A threonine on one of the target's strands stood out at this site, because the polar side chains of the starting binder's helix converged on it. The target was a CsgH-like domain-containing protein from Pontibacter, possibly just one domain of it, and the binder was a 67-residue minibinder. All the structures and binding verdicts here came from prediction, and nothing was measured.

Target sequence: MNLLLLMCLATIVFAGQQTQATPYDARIETEWQDGRLQISNVFENNSPGKANFTYKFRCSRQGRSGTSTTSQAGAFQAAPGQTVTLSQTTVSVSPADDLRLHLDVFRDGKPVATATYSSGQE

Starting binder: MKKEIRIKVESPEESIALSNQLNDKDGYDYEYEAMTGIFDITYDVEKIGEKPKLSFNGKEFPIEYLN

A model of the two together, with the target as the first chain:
């Protein structure tokens, strides 16, 4: 009859991983409108220093009528706390298309941020 | 058959308009370099025709045919 061995402990569940804040953040922001995907490639400098960067954006689309591969690249500067829109584009996408987007950002030739988007998995 | 062309855009607005037109049709592939404003475009003549129709505000982009 002694209940000293029966403890209801509040358990802190570590089911997920916490992501650490990173000095550089890349995002692919998307909005669907009438079978078109509006794409904004965005970078945020969360570091204390201003720096020069380059980016590469790739868009791969596989559809019933064929495939396409496109890319955009450029250079930019970002101050501490600055958010920069790197590029904007729109892609016509049907429900059967497989669309894959990949954004890489580099500093001094080294990758410092990445983002991806895949259609059909959403 | 594939043909290669080059278009230089002079503003971000032109780059958006051109990329949207290329993205809207089957048969185009391209690389765009924002520092130079240059699109290097490859297209499938059977899908697009011999001369692409690419414009901004009613004015056709000047096209350099590479082949």
């Amino acid at each position: 009859m002694n209940l000293l061995l029966l403890m209801c402990l509040a358990t802190i569940v570590f089911a997920g991983q916490q992501t650490q804040a990173t000095p550089y953040d890349a995002r692919i922001e998307t909005e669907w409108q009438d079978g078109r995907l509006q794409i904004s490639n965005v970078f945020e400098n969360n570091s204390p220093g201003k720096a020069n960067f380059t980016y590469k954006f790739r868009c791969s689309r596989q559809g019933r009528s064929g495939t396409s591969t496109t890319s955009q690249a450029g250079a930019f500067q970002a101050a501490p706390g600055q958010t920069v829109t790197l590029s904007q584009t729109t892609v016509s996408v049907s429900p059967a298309d497989d669309l894959r987007l990949h954004l890489d950002v580099f500093r001094d030739g080294k990758p410092v941020a990445t983002a991806t988007y895949s259609s059909g998995q959403e | 058959m594939k043909k290669e062309i080059r278009i230089k855009v002079e503003s971000p607005e032109e780059s958006i308009a051109l990329s949207n037109q290329l993205n809207d049709k089957d048969g185009y592939d391209y690389e765009y370099e924002a520092m130079t404003g240059i699109f290097d475009i490859t297209y499938d003549v059977e899908k697009i025709g011999e001369k692409p129709k690419l414009s901004f505000n009613g004015k056709e982009f000047p096209i350099e045919y590479l082949n």

That threonine was Thr89. The binder's first helix reached it through Ser19, Asn20 and Asn23, while its second strand paired with the target strand running from Thr69 to Ala73. Between these elements, the binder's Asp24 and Asp26 formed salt bridges with the target's Arg36 and Arg61, respectively. Each mutant was compared with the parent sequence, meaning the best design up to that point.

With E33G, the modelled interface deteriorated sharply. Glu33, on the binder's second strand, had rested against the target's Ala73, and with glycine there the binder could no longer be placed reliably. Glycine removes the side chain and frees the backbone, so it probably cost both that contact and some of the strand's readiness to pair.

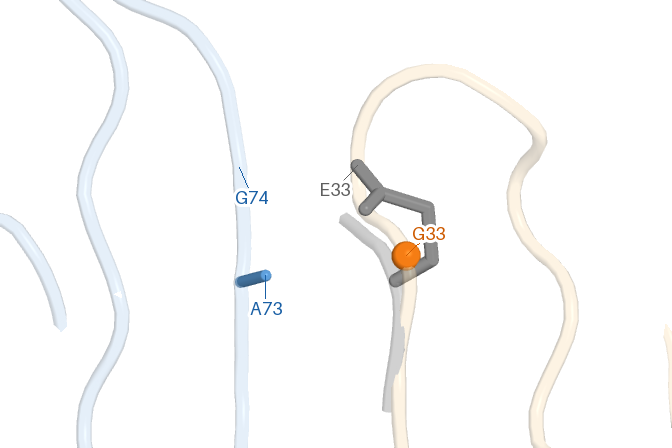
E33G beside the target's Ala73 and Gly74, with the old side chain in gray, the new one in orange and target residues in blue. The close-ups each come from a single predicted structure, whose polar contacts are dashed; only those that persist from model to model count as bonds in the text.

Q21I left predicted binding essentially unchanged. Neither glutamine nor isoleucine at this helix position made lasting contact with the target, which likely explains the indifference. The binder's Asp29 picked up a contact with the target's Ser68, to no evident benefit, and the parent sequence stayed.

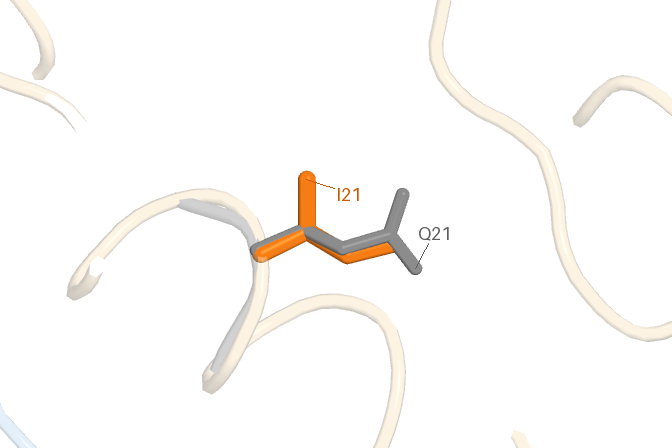
Q21I, with no target residue near enough to be drawn.

D24R was predicted to weaken binding greatly. In the binder's helix, Asp24 had paired with the target's Arg36 and hydrogen-bonded to Ser92, whereas the mutant gave no dependable complex. Reversing the charge presumably turned attraction to Arg36 into repulsion, with a longer side chain to accommodate as well.

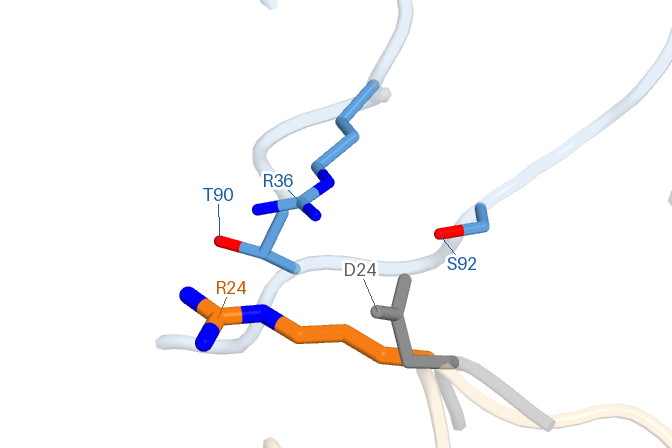
D24R with the target's Arg36, Thr90 and Ser92.

The A34Y mutant was far inferior by the score. Ala34, in the binder loop just past the second strand, had made a main-chain hydrogen bond with the target's Ala73. Tyrosine has the same backbone groups, yet the model could not settle on a binding mode. My inference is that the ring was too bulky for a spot where the backbones came so close.

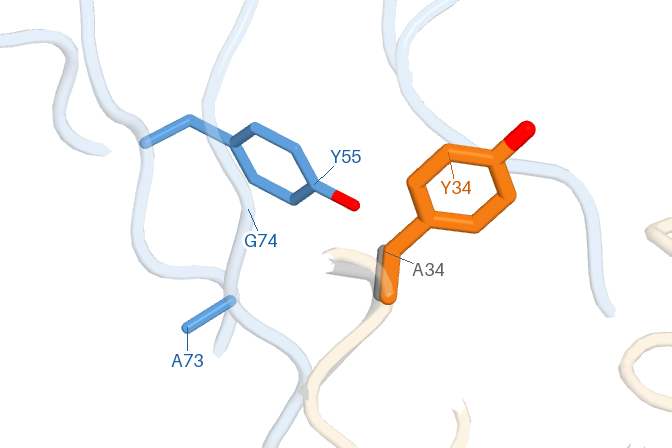
A34Y laid onto the earlier design's pose, with the target's Tyr55, Ala73 and Gly74.

E31Y made the binder much less likely to bind, by the model. Glu31, on the pairing strand, had only grazed the target's Ser71, but with tyrosine the binder's placement became uncertain. So small a contact does not explain so large a loss.

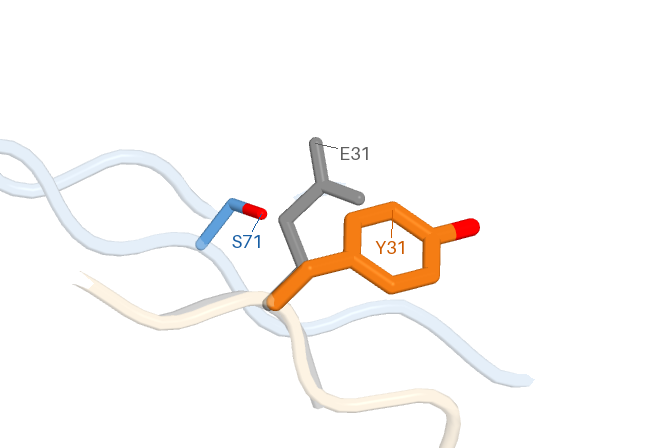
E31Y superimposed on the earlier design's pose, next to the target's Ser71.

Y30F caused a steep deterioration in the modelled interface. The binder's Tyr30 had lain against the target's Thr70 while its backbone paired with Ser71, and the phenylalanine version had no trustworthy bound structure. Only the hydroxyl had been removed, which suggests that the polar tip mattered. No steady hydrogen bond from it to the target was seen, however, so its role remained unclear.

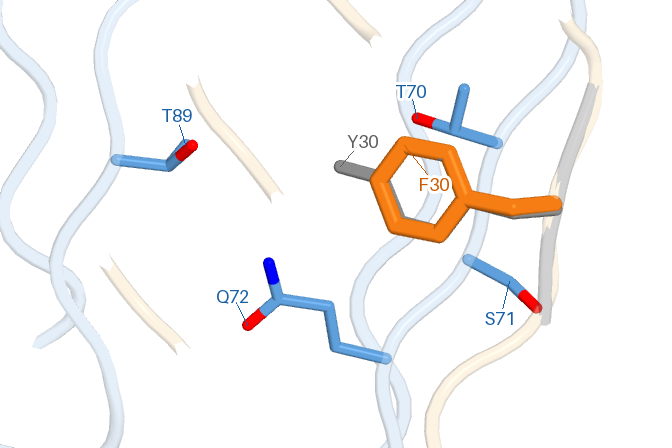
Y30F on the earlier design's pose, among the target's Thr70, Ser71, Gln72 and Thr89.

For S19N, the prediction was much weaker binding. Ser19 in the binder's helix had hydrogen-bonded to the target's Thr89, and asparagine left the complex poorly defined. An amide can hydrogen-bond too, but it is larger and holds its polar atoms farther out, probably too far for a helix lying this close to the target.

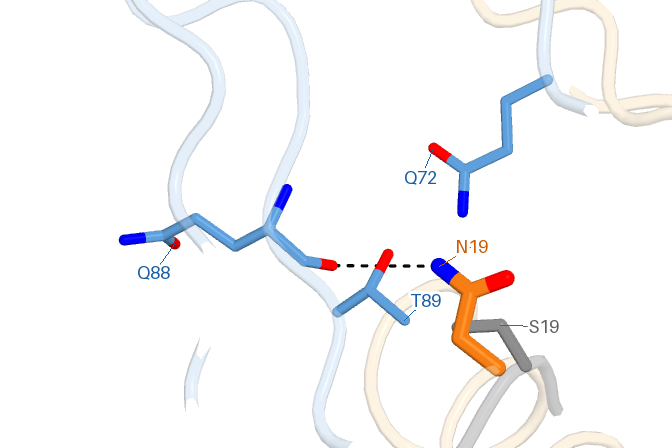
S19N with the target's Gln72, Gln88 and Thr89.

Y30L scored far below the parent sequence. In place of the binder's Tyr30, with its contact to the target's Thr70 and backbone pairing to Ser71, leucine produced no convincing docked arrangement. Taken with the phenylalanine result, this suggested that hydrophobic bulk alone was not enough at this strand position.

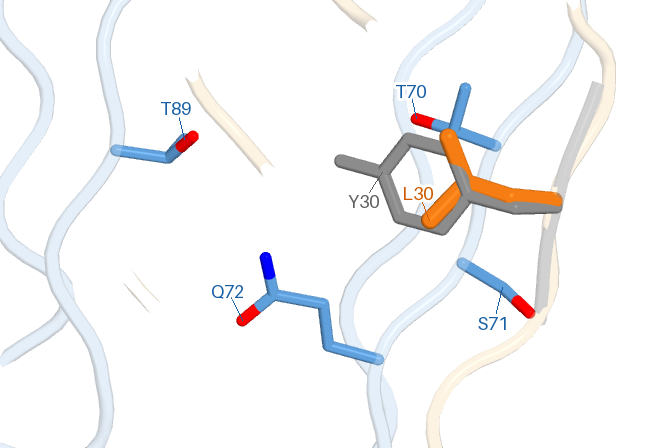
Y30L laid onto the earlier design's pose, with the target's Thr70, Ser71, Gln72 and Thr89.

N20L was also predicted to weaken binding severely. The binder's Asn20 had hydrogen-bonded to the target's Thr89 and to the backbone of Thr90, and with leucine no reliable complex emerged. Leucine is about the size of asparagine but entirely nonpolar, so it may have covered polar groups on the target while offering them no partner.

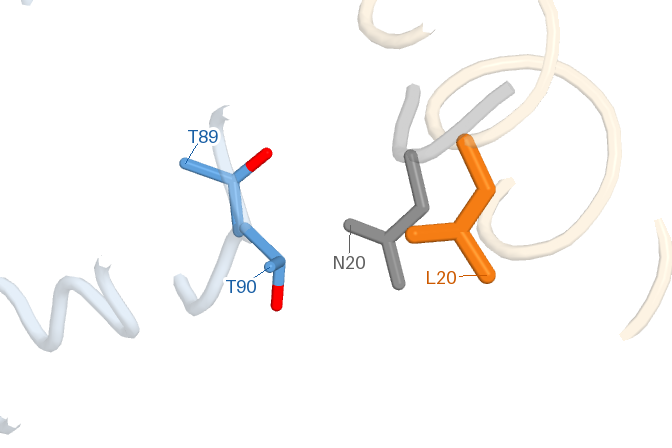
N20L facing the target's Thr89 and Thr90.

With N20T, the modelled interface improved. Threonine gave up asparagine's hydrogen bonds to Thr89 and the Thr90 backbone, and simply nestled against the target's Thr90. Elsewhere on the helix, the binder's Ile16 came into contact with the target's Gln88, and Asn23 gained side-chain packing with Thr90. Those lost bonds were evidently dispensable, and a shorter, still polar residue seemed to let the helix sit more snugly. This mutant became the parent sequence.

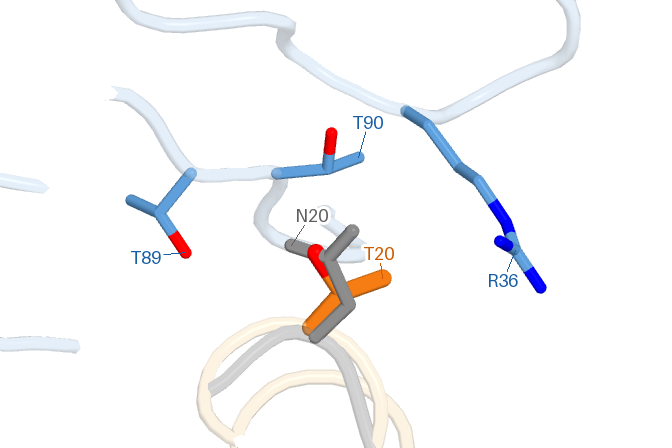
N20T with the target's Arg36, Thr89 and Thr90.

N23S was markedly inferior by the score. The binder's Asn23 had hydrogen-bonded to the target's Thr89 and the Thr90 backbone while leaning on Thr90 and Val91. Serine kept only the Val91 contact, and over on the strand, the binder's Glu33 lost touch with Ala73. Serine was probably too short to span the gap that the amide had bridged.

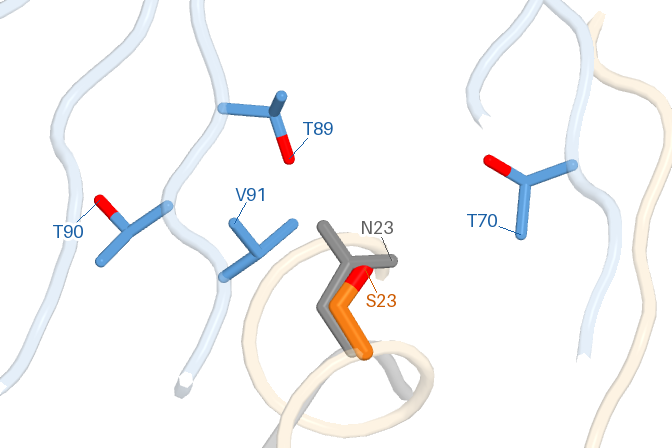
N23S among the target's Thr70, Thr89, Thr90 and Val91.

By the model, Y32I was far less likely to bind. Tyr32 on the binder's strand had paired its backbone with the target's Ser71 and Ala73 and laid its side chain against Gln72. The isoleucine mutant could not be positioned with any certainty. Isoleucine generally suits strands, so the likelier problem was losing the broad, flat ring beside Gln72.

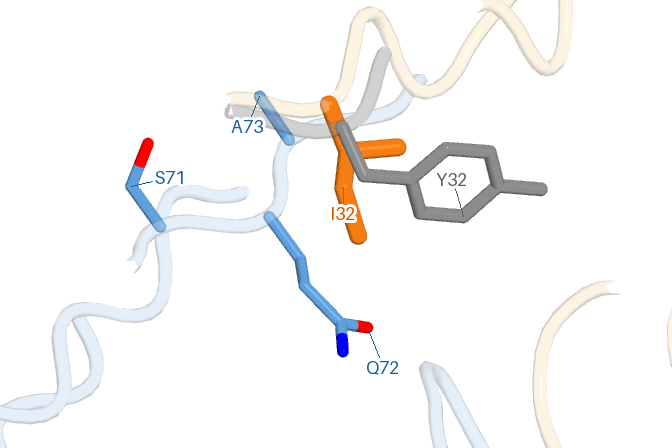
Y32I overlaid on the earlier design's pose, with the target's Ser71, Gln72 and Ala73.

P12K was predicted to strengthen binding. Pro12, near the start of the binder's helix, had made no consistent contact, whereas lysine reached out and hydrogen-bonded to the backbone of the target's Thr85. The gain could have come from that added reach or from relieving proline's constraint on the backbone. The edit was kept, so the parent sequence now carried P12K/N20T.

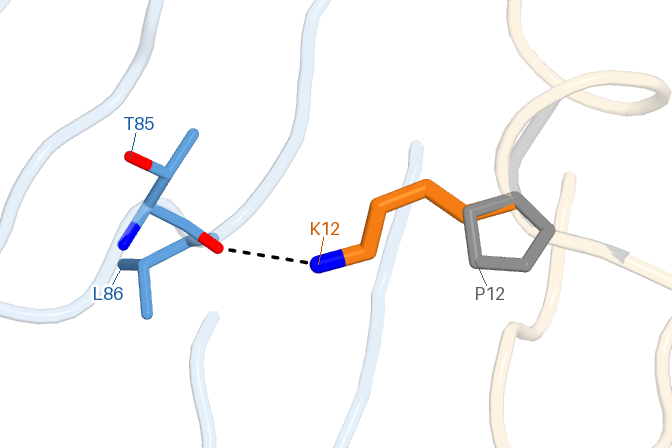
P12K near the target's Thr85 and Leu86.

The modelled interface deteriorated heavily with S19H. Where the binder's Ser19 had hydrogen-bonded to the target's Thr89, histidine left the model without a credible complex. Both larger polar replacements had now fared badly, which pointed to room for little more than a hydroxyl on this part of the helix.

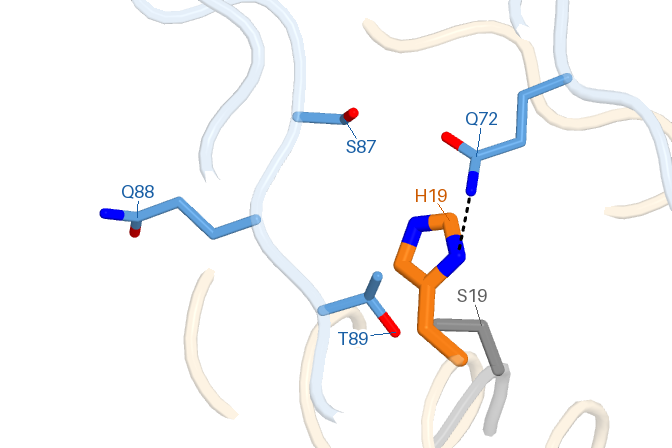
S19H with the target's Gln72, Ser87, Gln88 and Thr89.

K12M scored about level with the parent sequence. The binder's methionine traded lysine's hydrogen bond to the target's Thr85 backbone for a contact with Ser87. Since an uncharged side chain did as well, the earlier gain probably owed more to having a long, flexible residue in place of proline than to the charge or that particular bond. Lysine stayed.

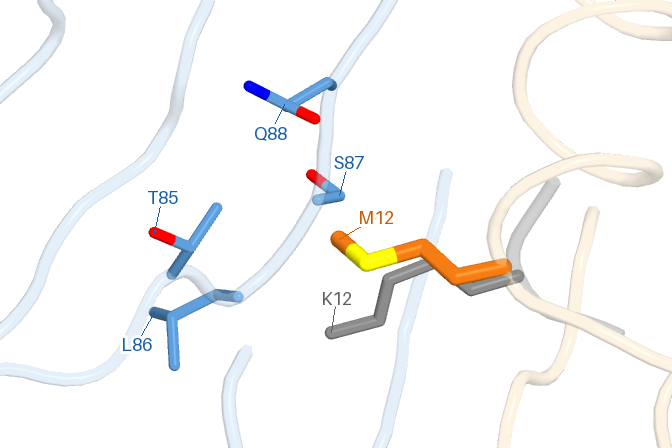
K12M alongside the target's Thr85, Leu86, Ser87 and Gln88.

Y32Q brought a large drop in predicted binding. The binder's glutamine preserved the backbone pairing with the target's Ser71 and Ala73 and replaced tyrosine's packing against Gln72 with a hydrogen bond. The binder's Asp24 also gained a bond to the Ser92 backbone. However, Lys12 lost its bond to Thr85, Glu33 came away from Ala73, and Met35 left Gly74. As with isoleucine, the ring seemed to be what was missing, and new hydrogen bonds did not compensate.

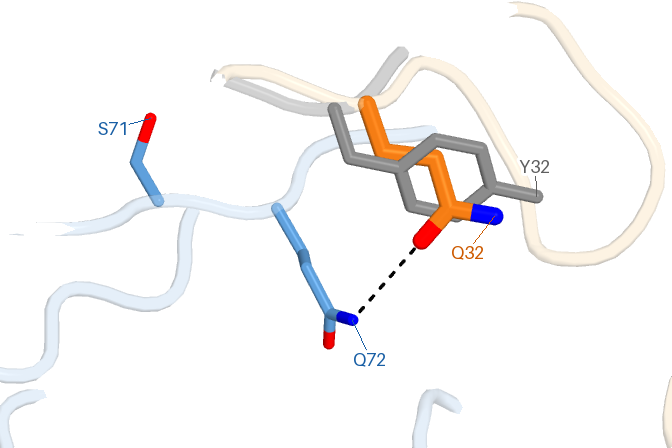
Y32Q with the target's Ser71 and Gln72.

Y30M proved far inferior by the score. The binder's Tyr30 had supplied the Thr70 contact and the backbone pairing with Ser71, and methionine yielded no well-defined complex. Aromatic, branched and flexible hydrophobic residues had all fallen short here, suggesting a need for the ring and hydroxyl together.

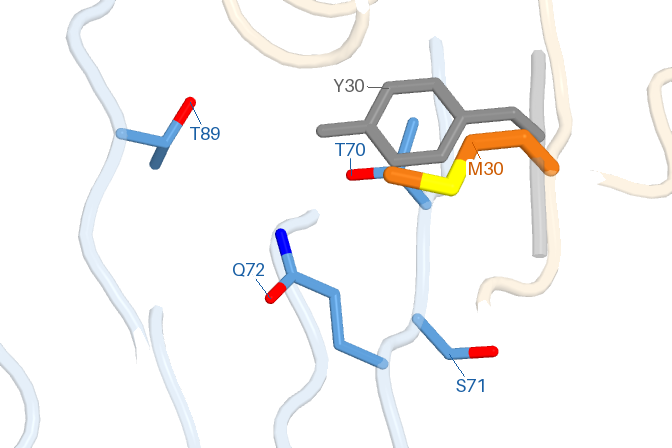
Y30M placed on the earlier design's pose, with the target's Thr70, Ser71, Gln72 and Thr89.

N23Y left the binder much less likely to bind, by the model. In the parent sequence, the binder's Asn23 had hydrogen-bonded to the target's Thr89 and the Thr90 backbone, touched Thr90 and Val91, and engaged Arg61 through its own backbone. With tyrosine the docking became unreliable. Serine had seemed too short and tyrosine was likely too large, so the position appeared closely fitted to asparagine.

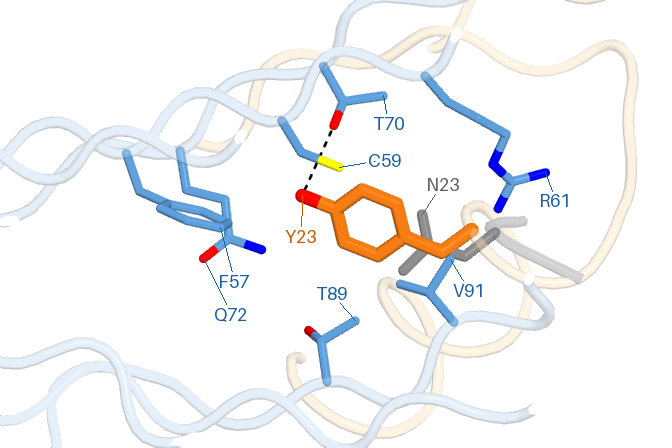
N23Y surrounded by the target's Phe57, Cys59, Arg61, Thr70, Gln72, Thr89 and Val91.

T20S was superior by the score. The binder's Thr20 had merely rested against the target's Thr90, whereas serine hydrogen-bonded to both its side chain and its backbone. Dropping the methyl group plausibly freed the hydroxyl to find a better angle. The binder's Lys12 lost its bond to Thr85, another hint that this bond was not essential. The edit was carried forward.

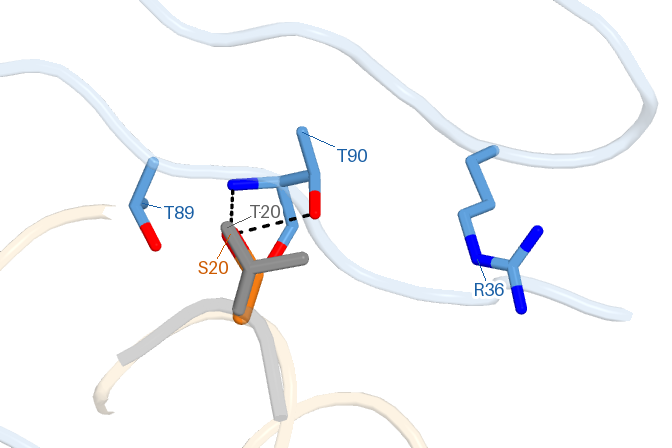
T20S with the target's Arg36, Thr89 and Thr90.

The best design overall was therefore P12K/N20S. It was far superior to the starting binder by the score, and its interface was predicted with confidence.

Final binder: MKKEIRIKVESKEESIALSSQLNDKDGYDYEYEAMTGIFDITYDVEKIGEKPKLSFNGKEFPIEYLN

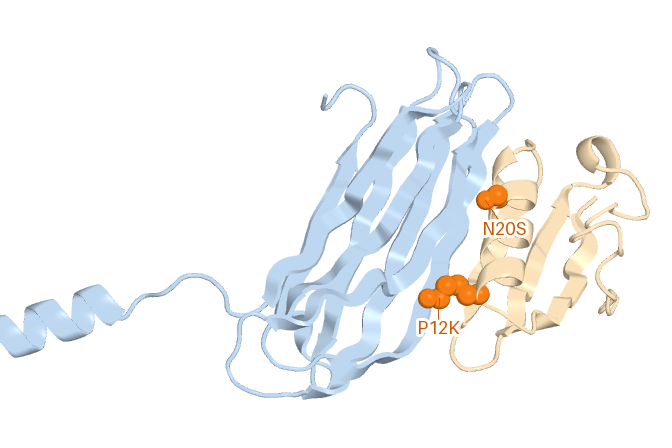
The whole final complex, with the target in pale blue, the binder in pale orange and the side chains that differ from the start as orange spheres.

Against this target, the predictions favored a close-lying helix with compact polar side chains facing Thr89 and Thr90. On the binder, that meant serine at 19, asparagine at 23 and a small hydroxyl residue at 20, where serine did best and threonine also beat asparagine. Lysine or methionine was preferable to proline at 12, and position 21 tolerated isoleucine. Asp24 supplied the negative charge opposite the target's Arg36. The binder's Ile16 against Gln88, Asp26 against Arg61 and Ser65, and Lys47 at the Ser65 backbone also belonged to the final interface, but were never varied.

The predictions also favored a binder strand paired with the target's Thr69 to Ala73, carrying tyrosine at 30 beside Thr70 and at 32 beside Gln72. Glutamate at 31 and 33 and a small alanine at 34 were best left in place, though each faced only one alternative. The things to avoid, by the model, were larger residues at 19, leucine at 20, a shorter or much bulkier residue at 23, positive charge at 24, glycine at 33, tyrosine at 31 or 34, and replacement of either interface tyrosine, even with phenylalanine at 30.